The binder, an antibody Fv, covered a surface made mostly of loops on a pentapeptide repeat-containing protein from Microcystis. Tyrosines and leucines lay there among asparagines and exposed backbone groups. All structures and outcomes described here were computed, and none was measured.

Target sequence: NGANLDGANLNRAYLNGANLNGADLNGANLYGAYLNGANLNGAVGLNPEQIKSACFWERAIHTQAKWDEDKQLWVAADREANQREIDKLKRDKNSDPPNPIDCTTK

Starting design: VH: EVQLVQSGAEVKKPGESLKISCKGSGYDFALYAMGWVRQMPGKGLEWMGFIIILLSQTNYAPSFQGQVTISADKSISTAYLQWSSLKASDTAMYYCARVFLANPTISYDSWGQGTLVTVSS VL: DIQMTQSPSSLSASVGDRVTITCRASQSIDDNLAWYQQKPGKAPKLLIYAADKLQSGVPSRFSGSGSGTDFTLTISSLQPEDFATYYCQQSEYYPLTFGQGTKVEIK

The two are predicted to dock like this:
């Protein structure tokens, strides 16, 4: 939504379902942030290492998103295209986070 | 210690506006979502919606969309629930609640004490 | 919307009894189910999250089980302070929905 989060410390921040289209995330710390259902498409300065350091990044939307009025949430406009982007990120071992995070504990 | 302190009880007439507050302390307020829950007299709990505080992004239950406004002011660690024109059917207890970060889904691990809103003609 | 149906709506039990309360979702919610306790005039209190995980500070006599559509809250030995209304809440789908509540009263 155009938010300026350049360099922001978003460690463990709740961002599930957030619309981050147009947000400036250059240099932001997303370690442990919760991205289930978040729309990451069009975020500025967001790199694979930032993405993969977050919780539930595989459940985020990495490609064109649309708002689903019936479900009141963002969904991928093309689910297969979104999965291909997720798979591409998984294959990129250079961007894997050095310290795995446990996203299921408080 | 995490605390959510809500504004005091309100007695209003139909058509009046109202903004009630929920102030959080003892944690990093901006990193959480805050939910609002209605409980009509003698009835159960109804989820109204929440706000992702950092981004000021809201999600409303369909029955409350357009009926209330959820907002927050990070600088004073306060979330708000607001009506532009109250109805008698808005008479209820209103709770704020902080999201519990055990993902992937929402439960609420800290609750305000509630704000009783009475709307009578 | 996901309907959450609790059974029973109310029950009477004696101190020391084993109490079970059930919650049924209108479609699968996996394990995305929380249980809350609410005493008269007080805010709800989280007891169980993720269907079977006990919240910090909650006595071990409380336990949760289930997945999919059928869930159970068990109080192994009812205590005087457990007289309250209990609510389940699903969080798999928006809007979040609560069950209608189960009132537990002393016999």
């Amino acid at each position: 939504n155009g938010a300026n989060l350049d360099g922001a410390n978003l460690n463990r921040a709740y961002l599930n379902g957030a619309n981050l289209n147009g947000a400036d995330l250059n240099g932001a710390n997303l370690y442990g942030a919760y991205l289930n259902g978040a729309n990451l498409n069009g975020a500025v300065g967001l790199n694979p290492e930032q993405i993969k350091s977050a919780c539930f990044w595989e459940r985020a939307i990495h490609t064109q998103a649309k708002w689903d009025e019936d479900k009141q949430l963002w969904v991928a406009a093309d689910r297969e295209a979104n999965q291909r982007e997720i798979d591409k990120l998984k294959r990129d071992k250079n961007s894997d986070p050095p310290n795995p995070i446990d996203c299921t504990t408080k | 210690e995490v605390q959510l302190v809500q504004s005091g009880a309100e007695v209003k007439k139909p058509g009046e506006s109202l903004k009630i507050s929920c102030k959080g302390s003892g944690y990093d307020f901006a990193l959480y979502a805050m939910g609002w829950v209605r409980q009509m007299p003698g009835k159960g709990l109804e989820w109204m919606g929440f706000i992702i505080i950092l981004l000021s992004q809201t999600n409303y239950a369909p029955s409350f969309q357009g009926q209330v406004t959820i907002s927050a002011d990070k600088s004073i660690s306060t979330a708000y629930l607001q009506w532009s024109s109250l109805k008698a059917s808005d008479t209820a207890m209103y709770y704020c609640a902080r999201v519990f970060l055990a993902n992937p889904t929402i439960s609420y691990d800290s609750w305000g004490q509630g704000t009783l809103v009475t709307v009578s003609s | 919307d996901i309907q959450m149906t609790q059974s029973p709506s109310s029950l009477s039990a004696s101190v020391g009894d084993r109490v079970t309360i059930t919650c049924r979702a209108s479609q699968s919610i996996d394990d995305n189910l929380a249980w809350y306790q609410q005493k008269p005039g007080k805010a709800p209190k989280l007891l169980i999250y993720a269907a079977d995980k006990l919240q910090s500070g909650v006595p071990s006599r409380f336990s949760g089980s289930g997945s999919g559509t059928d869930f159970t809250l068990t109080i192994s030995s009812l205590q005087p302070e457990d007289f309250a209304t209990y609510y389940c809440q699903q969080s798999e789908y928006y809007p979040l929905t609560f069950g209608q509540g189960t009132k537990v009263e002393i016999k």

Numbering is sequential along each chain. Initially, heavy-chain Ala33, Ile52, Val99 and Leu101 surrounded target Tyr14, while CDR-H2 reached target Leu10 and Leu20, and CDR-H3 reached Tyr34 and Phe56. Each variant was compared with the parent sequence, the best design up to that point.

## Heavy-chain 52

Changing heavy-chain Ile52 to Lys was expected to reduce affinity greatly. Isoleucine had rested against target Tyr14 and Ala18, and the variant could not be placed reliably. Burying a charge in this nonpolar contact was probably costly.

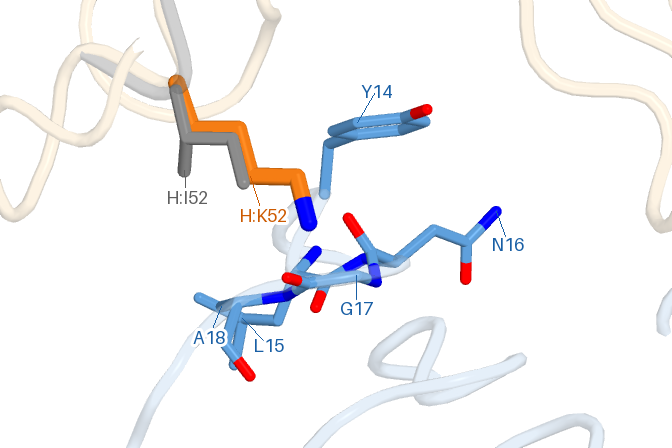
Heavy-chain Ile52 (gray) to Lys (orange), laid onto the parent's pose, with target Tyr14 through Ala18 (blue). The close-ups each come from a single predicted structure, whose polar contacts are dashed; a bond that most other predictions lack is treated as absent in the text.

## Heavy-chain 57, 99 and 101

With heavy-chain Gln57 to Leu, Val99 to Ile and Leu101 to Ala, computed binding went down sharply. No dependable pose emerged. Leucine could not replace the glutamine's hydrogen bond to the target Asn19 backbone, and alanine was probably too short to span target Tyr14 and Tyr34, but the effects were not separated.

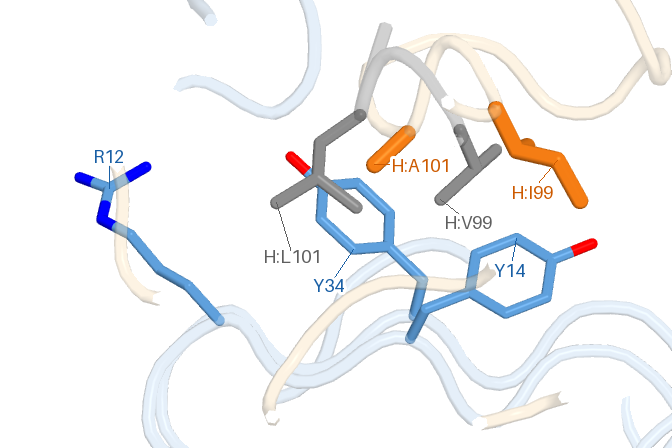
Heavy-chain Leu101 to Ala and Val99 to Ile, with target Arg12, Tyr14 and Tyr34.

## Heavy-chain 99, 103 and 106

Heavy-chain Val99 to Ile, Asn103 to Pro and Ile106 to Gly came out ahead in the prediction and were carried forward. Ile99 stayed against target Tyr14, which Gly106 no longer grazed. Pro103 kept target Phe56 and exchanged Tyr34 for Thr104. Heavy-chain Pro62 and Gln65 gained packing on target Gln72, although some CDR-H2 contacts lapsed. Proline and glycine may have favored a better loop shape, but no single change could be credited.

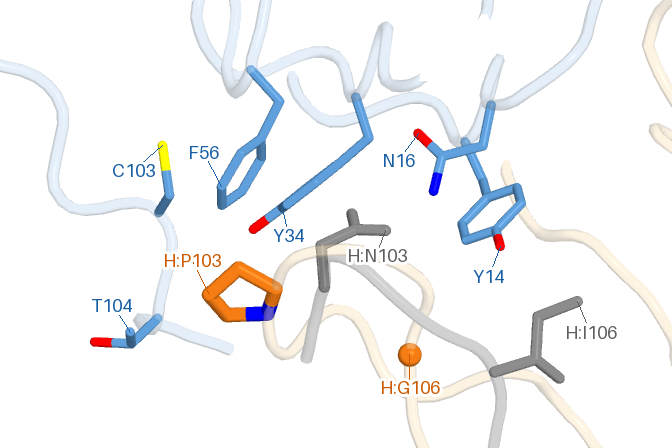
Heavy-chain Asn103 to Pro and Ile106 to Gly, with target Tyr14, Tyr34, Phe56 and Thr104.

## Heavy-chain 105

Heavy-chain Thr105 to Ile left computed binding about level and was not adopted. Its backbone kept a hydrogen bond to target Tyr14 and added one to Asn16, while light-chain Tyr94 lost its bond to target Tyr14. Gain and loss may have cancelled.

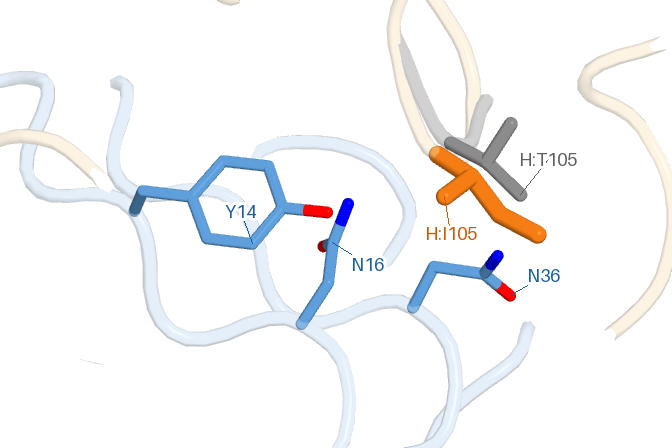
Heavy-chain Thr105 to Ile, with target Tyr14, Asn16 and Asn36.

## Heavy-chain 57

Computed binding went down when heavy-chain Gln57 was changed to Ser. Glutamine had lain against target Asn19 and hydrogen-bonded to its backbone, whereas serine held no lasting contact. Polarity without reach was apparently insufficient.

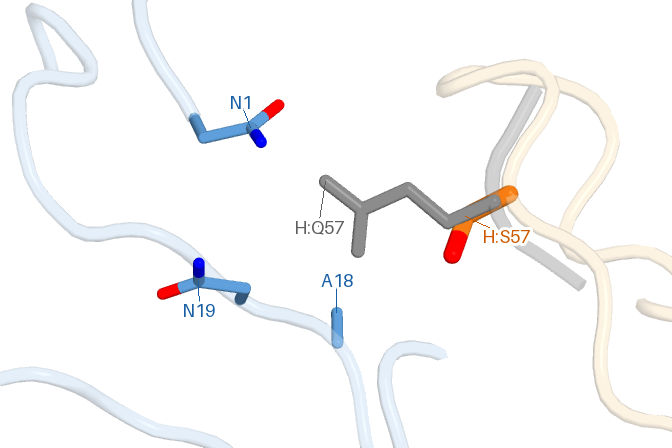
Heavy-chain Gln57 to Ser, with target Asn1, Ala18 and Asn19.

## Heavy-chain 59, 99 and 103

The variant combining heavy-chain Asn59 to Ser, Ile99 to Met and Pro103 to Met came out behind in the prediction. Ser59 lost only marginal contacts, and Met99 still met target Tyr14. Met103 traded packing on target Phe56 and Thr104 for a backbone hydrogen bond to Asn16, and heavy-chain Pro62 left target Lys71 and Gln72. The lost packing plausibly outweighed the new bond.

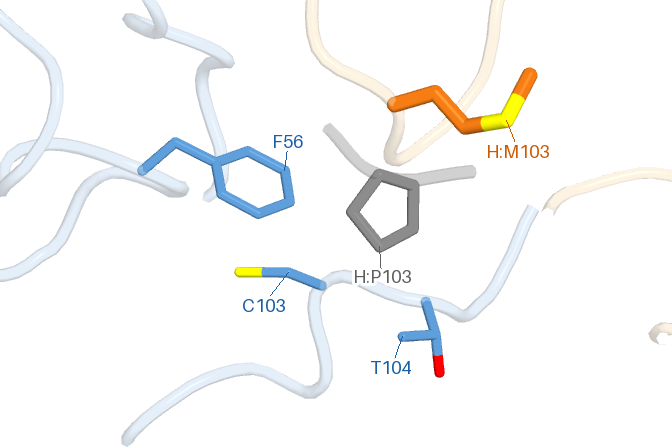
Heavy-chain Pro103 to Met, with target Phe56, Cys103 and Thr104.

## Heavy-chain 31

Heavy-chain Leu31 to Ile made little difference to predicted affinity, so the parent sequence stood. Both isomers contacted target Ala13 and formed a backbone-to-backbone hydrogen bond with Tyr14, an interaction that does not directly involve the side chain.

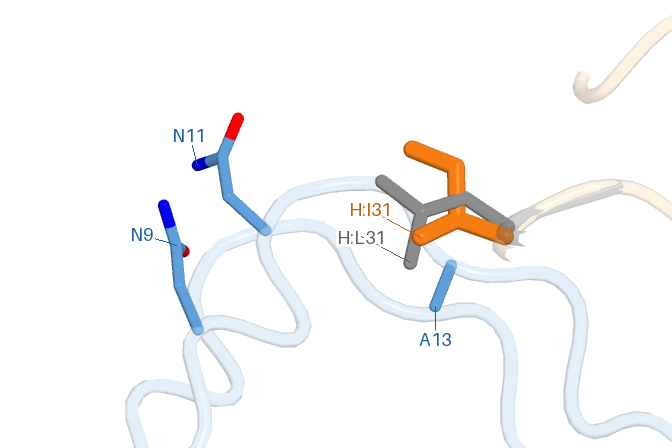
Heavy-chain Leu31 to Ile, with target Asn9, Asn11 and Ala13.

## Heavy-chain 57 and 104, light-chain 92

Together, heavy-chain Gln57 to Met, heavy-chain Pro104 to Glu and light-chain Glu92 to Trp were expected to reduce affinity severely. The modelled complex was too uncertain to assign contacts. The changes removed an amide bonded to target Asn19, a ring lying on target Phe56 and Arg59, and a carboxylate paired with Arg59. Any of these losses could have contributed.

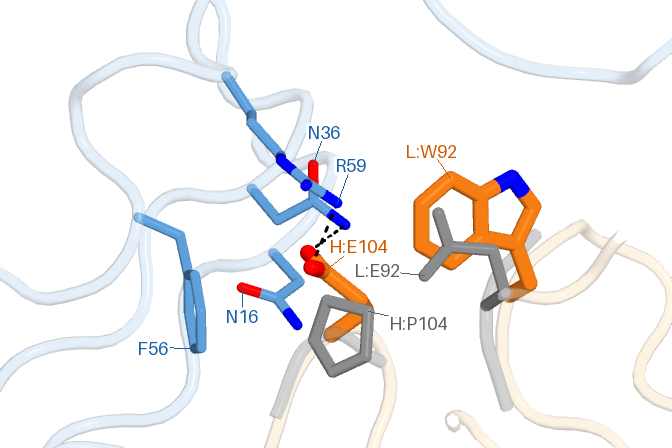
Heavy-chain Pro104 to Glu and light-chain Glu92 to Trp, with target Phe56 and Arg59.

## Heavy-chain 54 and 104

After heavy-chain Leu54 to Val and Pro104 to Asn, computed binding went down. Val54 settled against target Leu10, which leucine had only brushed. Asn104, however, lost the proline's packing on target Phe56 and Arg59 and its backbone bonds to Asn16 and Asn36. Framework contacts with target Gln72 also disappeared, and added CDR-H2 packing apparently could not compensate.

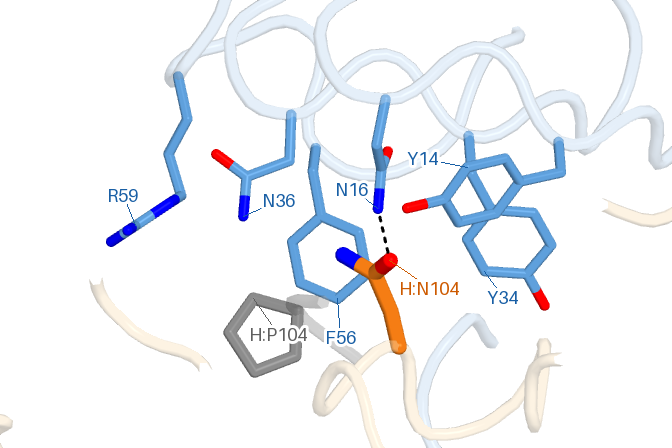
Heavy-chain Pro104 to Asn, with target Asn16, Asn36, Phe56 and Arg59.

## Heavy-chain 58 and 102

Heavy-chain Thr58 to Ala and Ala102 to Glu were expected to enhance affinity, and both entered the parent sequence. Neither original residue had engaged the target, and Glu102 only skimmed target Tyr34, so direct contacts explained little. Elsewhere, heavy-chain Leu55 regained target Leu20 and heavy-chain Pro103 met target Cys103. Heavy-chain Pro104 gained target Thr105 while losing Asn16, Asn36 and Phe56.

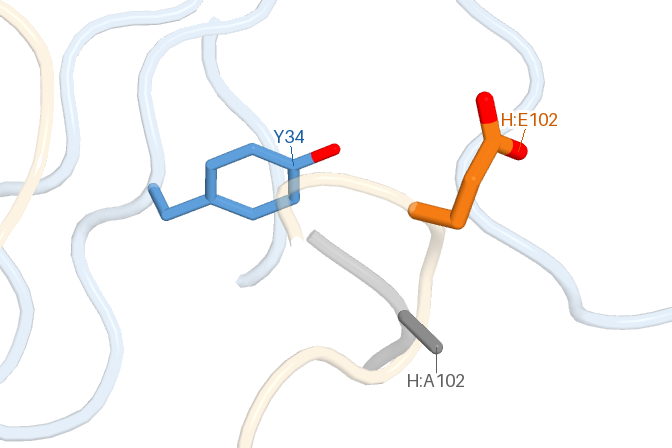
Heavy-chain Ala102 to Glu, with target Tyr34.

## Heavy-chain 31, 99 and 101

Heavy-chain Leu31 to Ile, Ile99 to Val and Leu101 to Trp came out far behind in the prediction. Positions 31 and 99 kept their contacts. Trp101 still touched target Tyr34 but lost the backbone bond to it and the packing on Tyr14. Since Ile31 alone had been neutral, the bulky indole seemed the likeliest cause, although Val99 may have contributed.

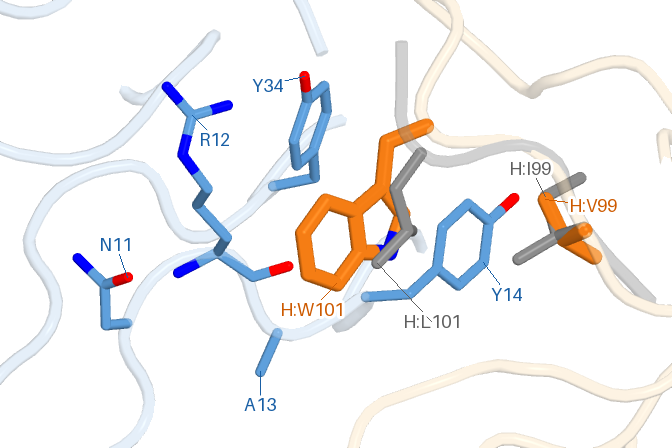
Heavy-chain Leu101 to Trp and Ile99 to Val, with target Tyr14 and Tyr34.

## Light-chain 92

Light-chain Glu92 to Tyr sent computed binding down. A salt bridge with target Arg59 gave way to a glancing contact, suggesting that a neutral ring was a poor substitute for the complementary charge.

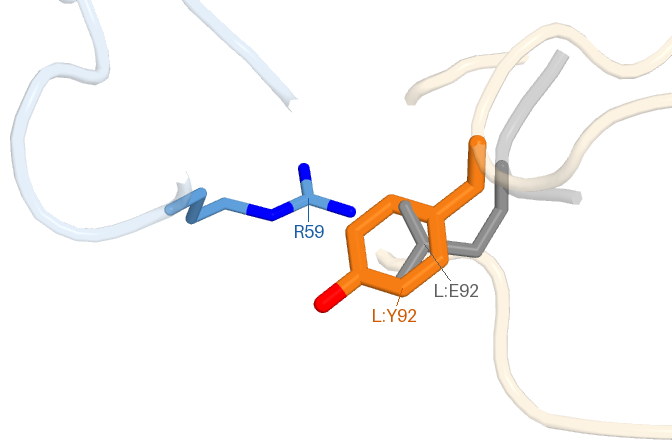
Light-chain Glu92 to Tyr, with target Arg59.

## Heavy-chain 58, 103 and 105

Combining heavy-chain Ala58 to Thr, Pro103 to Asn and Thr105 to Gly was expected to reduce affinity substantially. Position 58 stayed out of contact. Asn103 lost the packing on target Cys103, and Gly105 gave up a hydrogen bond to target Asn16 and packing on Tyr34. Replacing proline and threonine may also have made CDR-H3 too flexible.

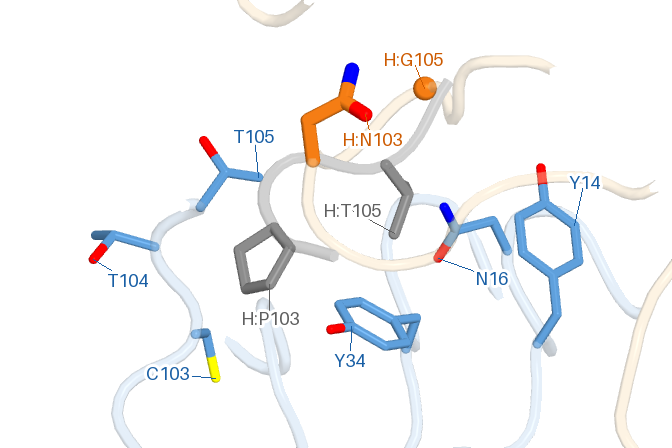
Heavy-chain Pro103 to Asn and Thr105 to Gly, with target Asn16, Tyr34 and Cys103.

## Heavy-chain 57 and 104

With heavy-chain Gln57 to Leu and Pro104 to Met, the variant came out far behind in the prediction. It had no trustworthy binding geometry. Glutamine had hydrogen-bonded to target Asn1 and Asn19, and proline had rested on target Thr105. Losing the amide, the ring's constraint on the backbone, or both was presumably responsible.

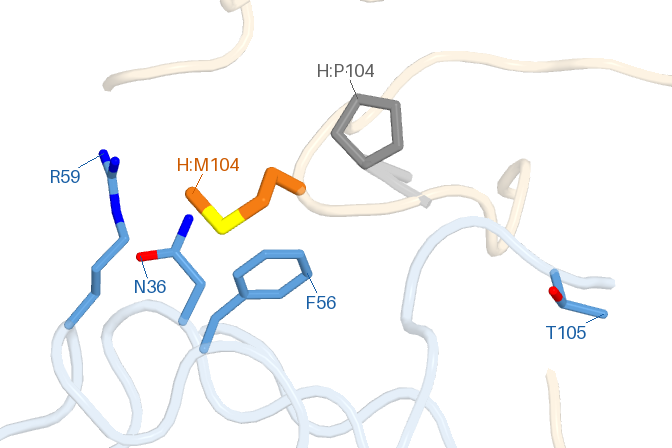
Heavy-chain Pro104 to Met, with target Phe56, Arg59 and Thr105.

## Heavy-chain 50

Heavy-chain Phe50 to Leu made computed binding go up and was kept. Both residues lay against target Tyr14, but with leucine, heavy-chain Ile52 rejoined that ring and light-chain Tyr94 bonded to the target Asn16 backbone. Heavy-chain Pro104 shifted from target Thr105 to Phe56. The smaller side chain may have let its neighbors fit more closely.

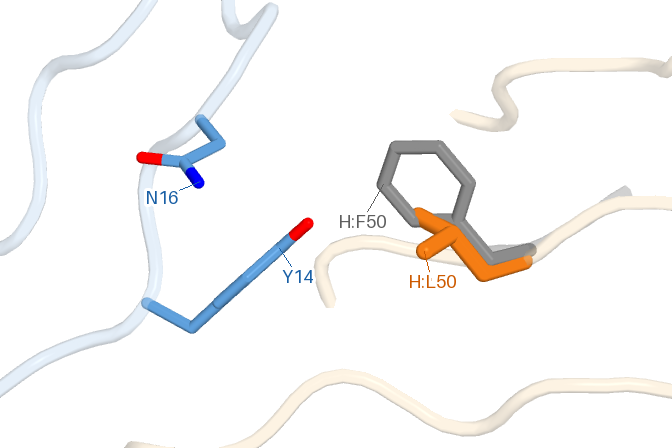
Heavy-chain Phe50 to Leu, with target Tyr14 and Asn16.

## Heavy-chain 102

Changing heavy-chain Glu102 to Lys was expected to reduce affinity. In the current parent sequence, glutamate formed a salt bridge with target Arg12. Lysine lay against target Thr104 instead, and heavy-chain Pro103 lost target Cys103. The charge reversal probably turned the side chain away from the arginine.

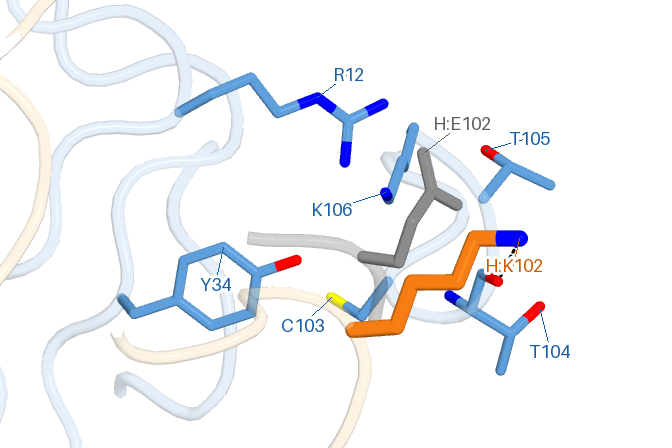
Heavy-chain Glu102 to Lys, with target Arg12, Cys103 and Thr104.

## Final design and target preferences

The best design carried heavy-chain Phe50 to Leu, Thr58 to Ala, Val99 to Ile, Ala102 to Glu, Asn103 to Pro and Ile106 to Gly. It came out far ahead of the start in the prediction, with a confidently modelled interface.

Final design: VH: EVQLVQSGAEVKKPGESLKISCKGSGYDFALYAMGWVRQMPGKGLEWMGLIIILLSQANYAPSFQGQVTISADKSISTAYLQWSSLKASDTAMYYCARIFLEPPTGSYDSWGQGTLVTVSS VL: DIQMTQSPSSLSASVGDRVTITCRASQSIDDNLAWYQQKPGKAPKLLIYAADKLQSGVPSRFSGSGSGTDFTLTISSLQPEDFATYYCQQSEYYPLTFGQGTKVEIK

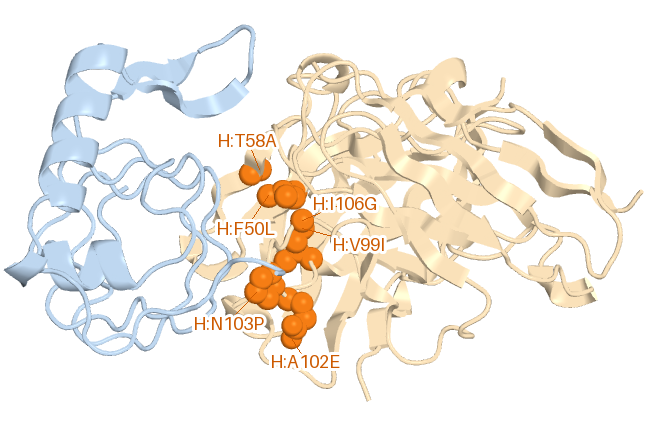
The final complex, with the target pale blue, the binder pale orange and changed side chains as orange spheres.

The predictions favored medium-sized aliphatic side chains around target Tyr14, supplied by heavy-chain Leu50, Ile52, Ile99 and Leu101. They also favored heavy-chain Gln57, whose amide reached the target Asn19 backbone, and acidic residues at heavy-chain 102 and light-chain 92, opposite target Arg12 and Arg59. Prolines at heavy-chain 103 and 104 appeared to suit target Cys103 and Phe56, although neither was tested alone. Heavy-chain 31 and 105 tolerated isoleucine.

The predictions disfavored lysine at heavy-chain 52, a short side chain at 57, and replacing either acid with the aromatic or basic residues tried. Combined variants also argued, less conclusively, against nonpolar residues at heavy-chain 57, very small or bulky ones at 101, and removal of either proline.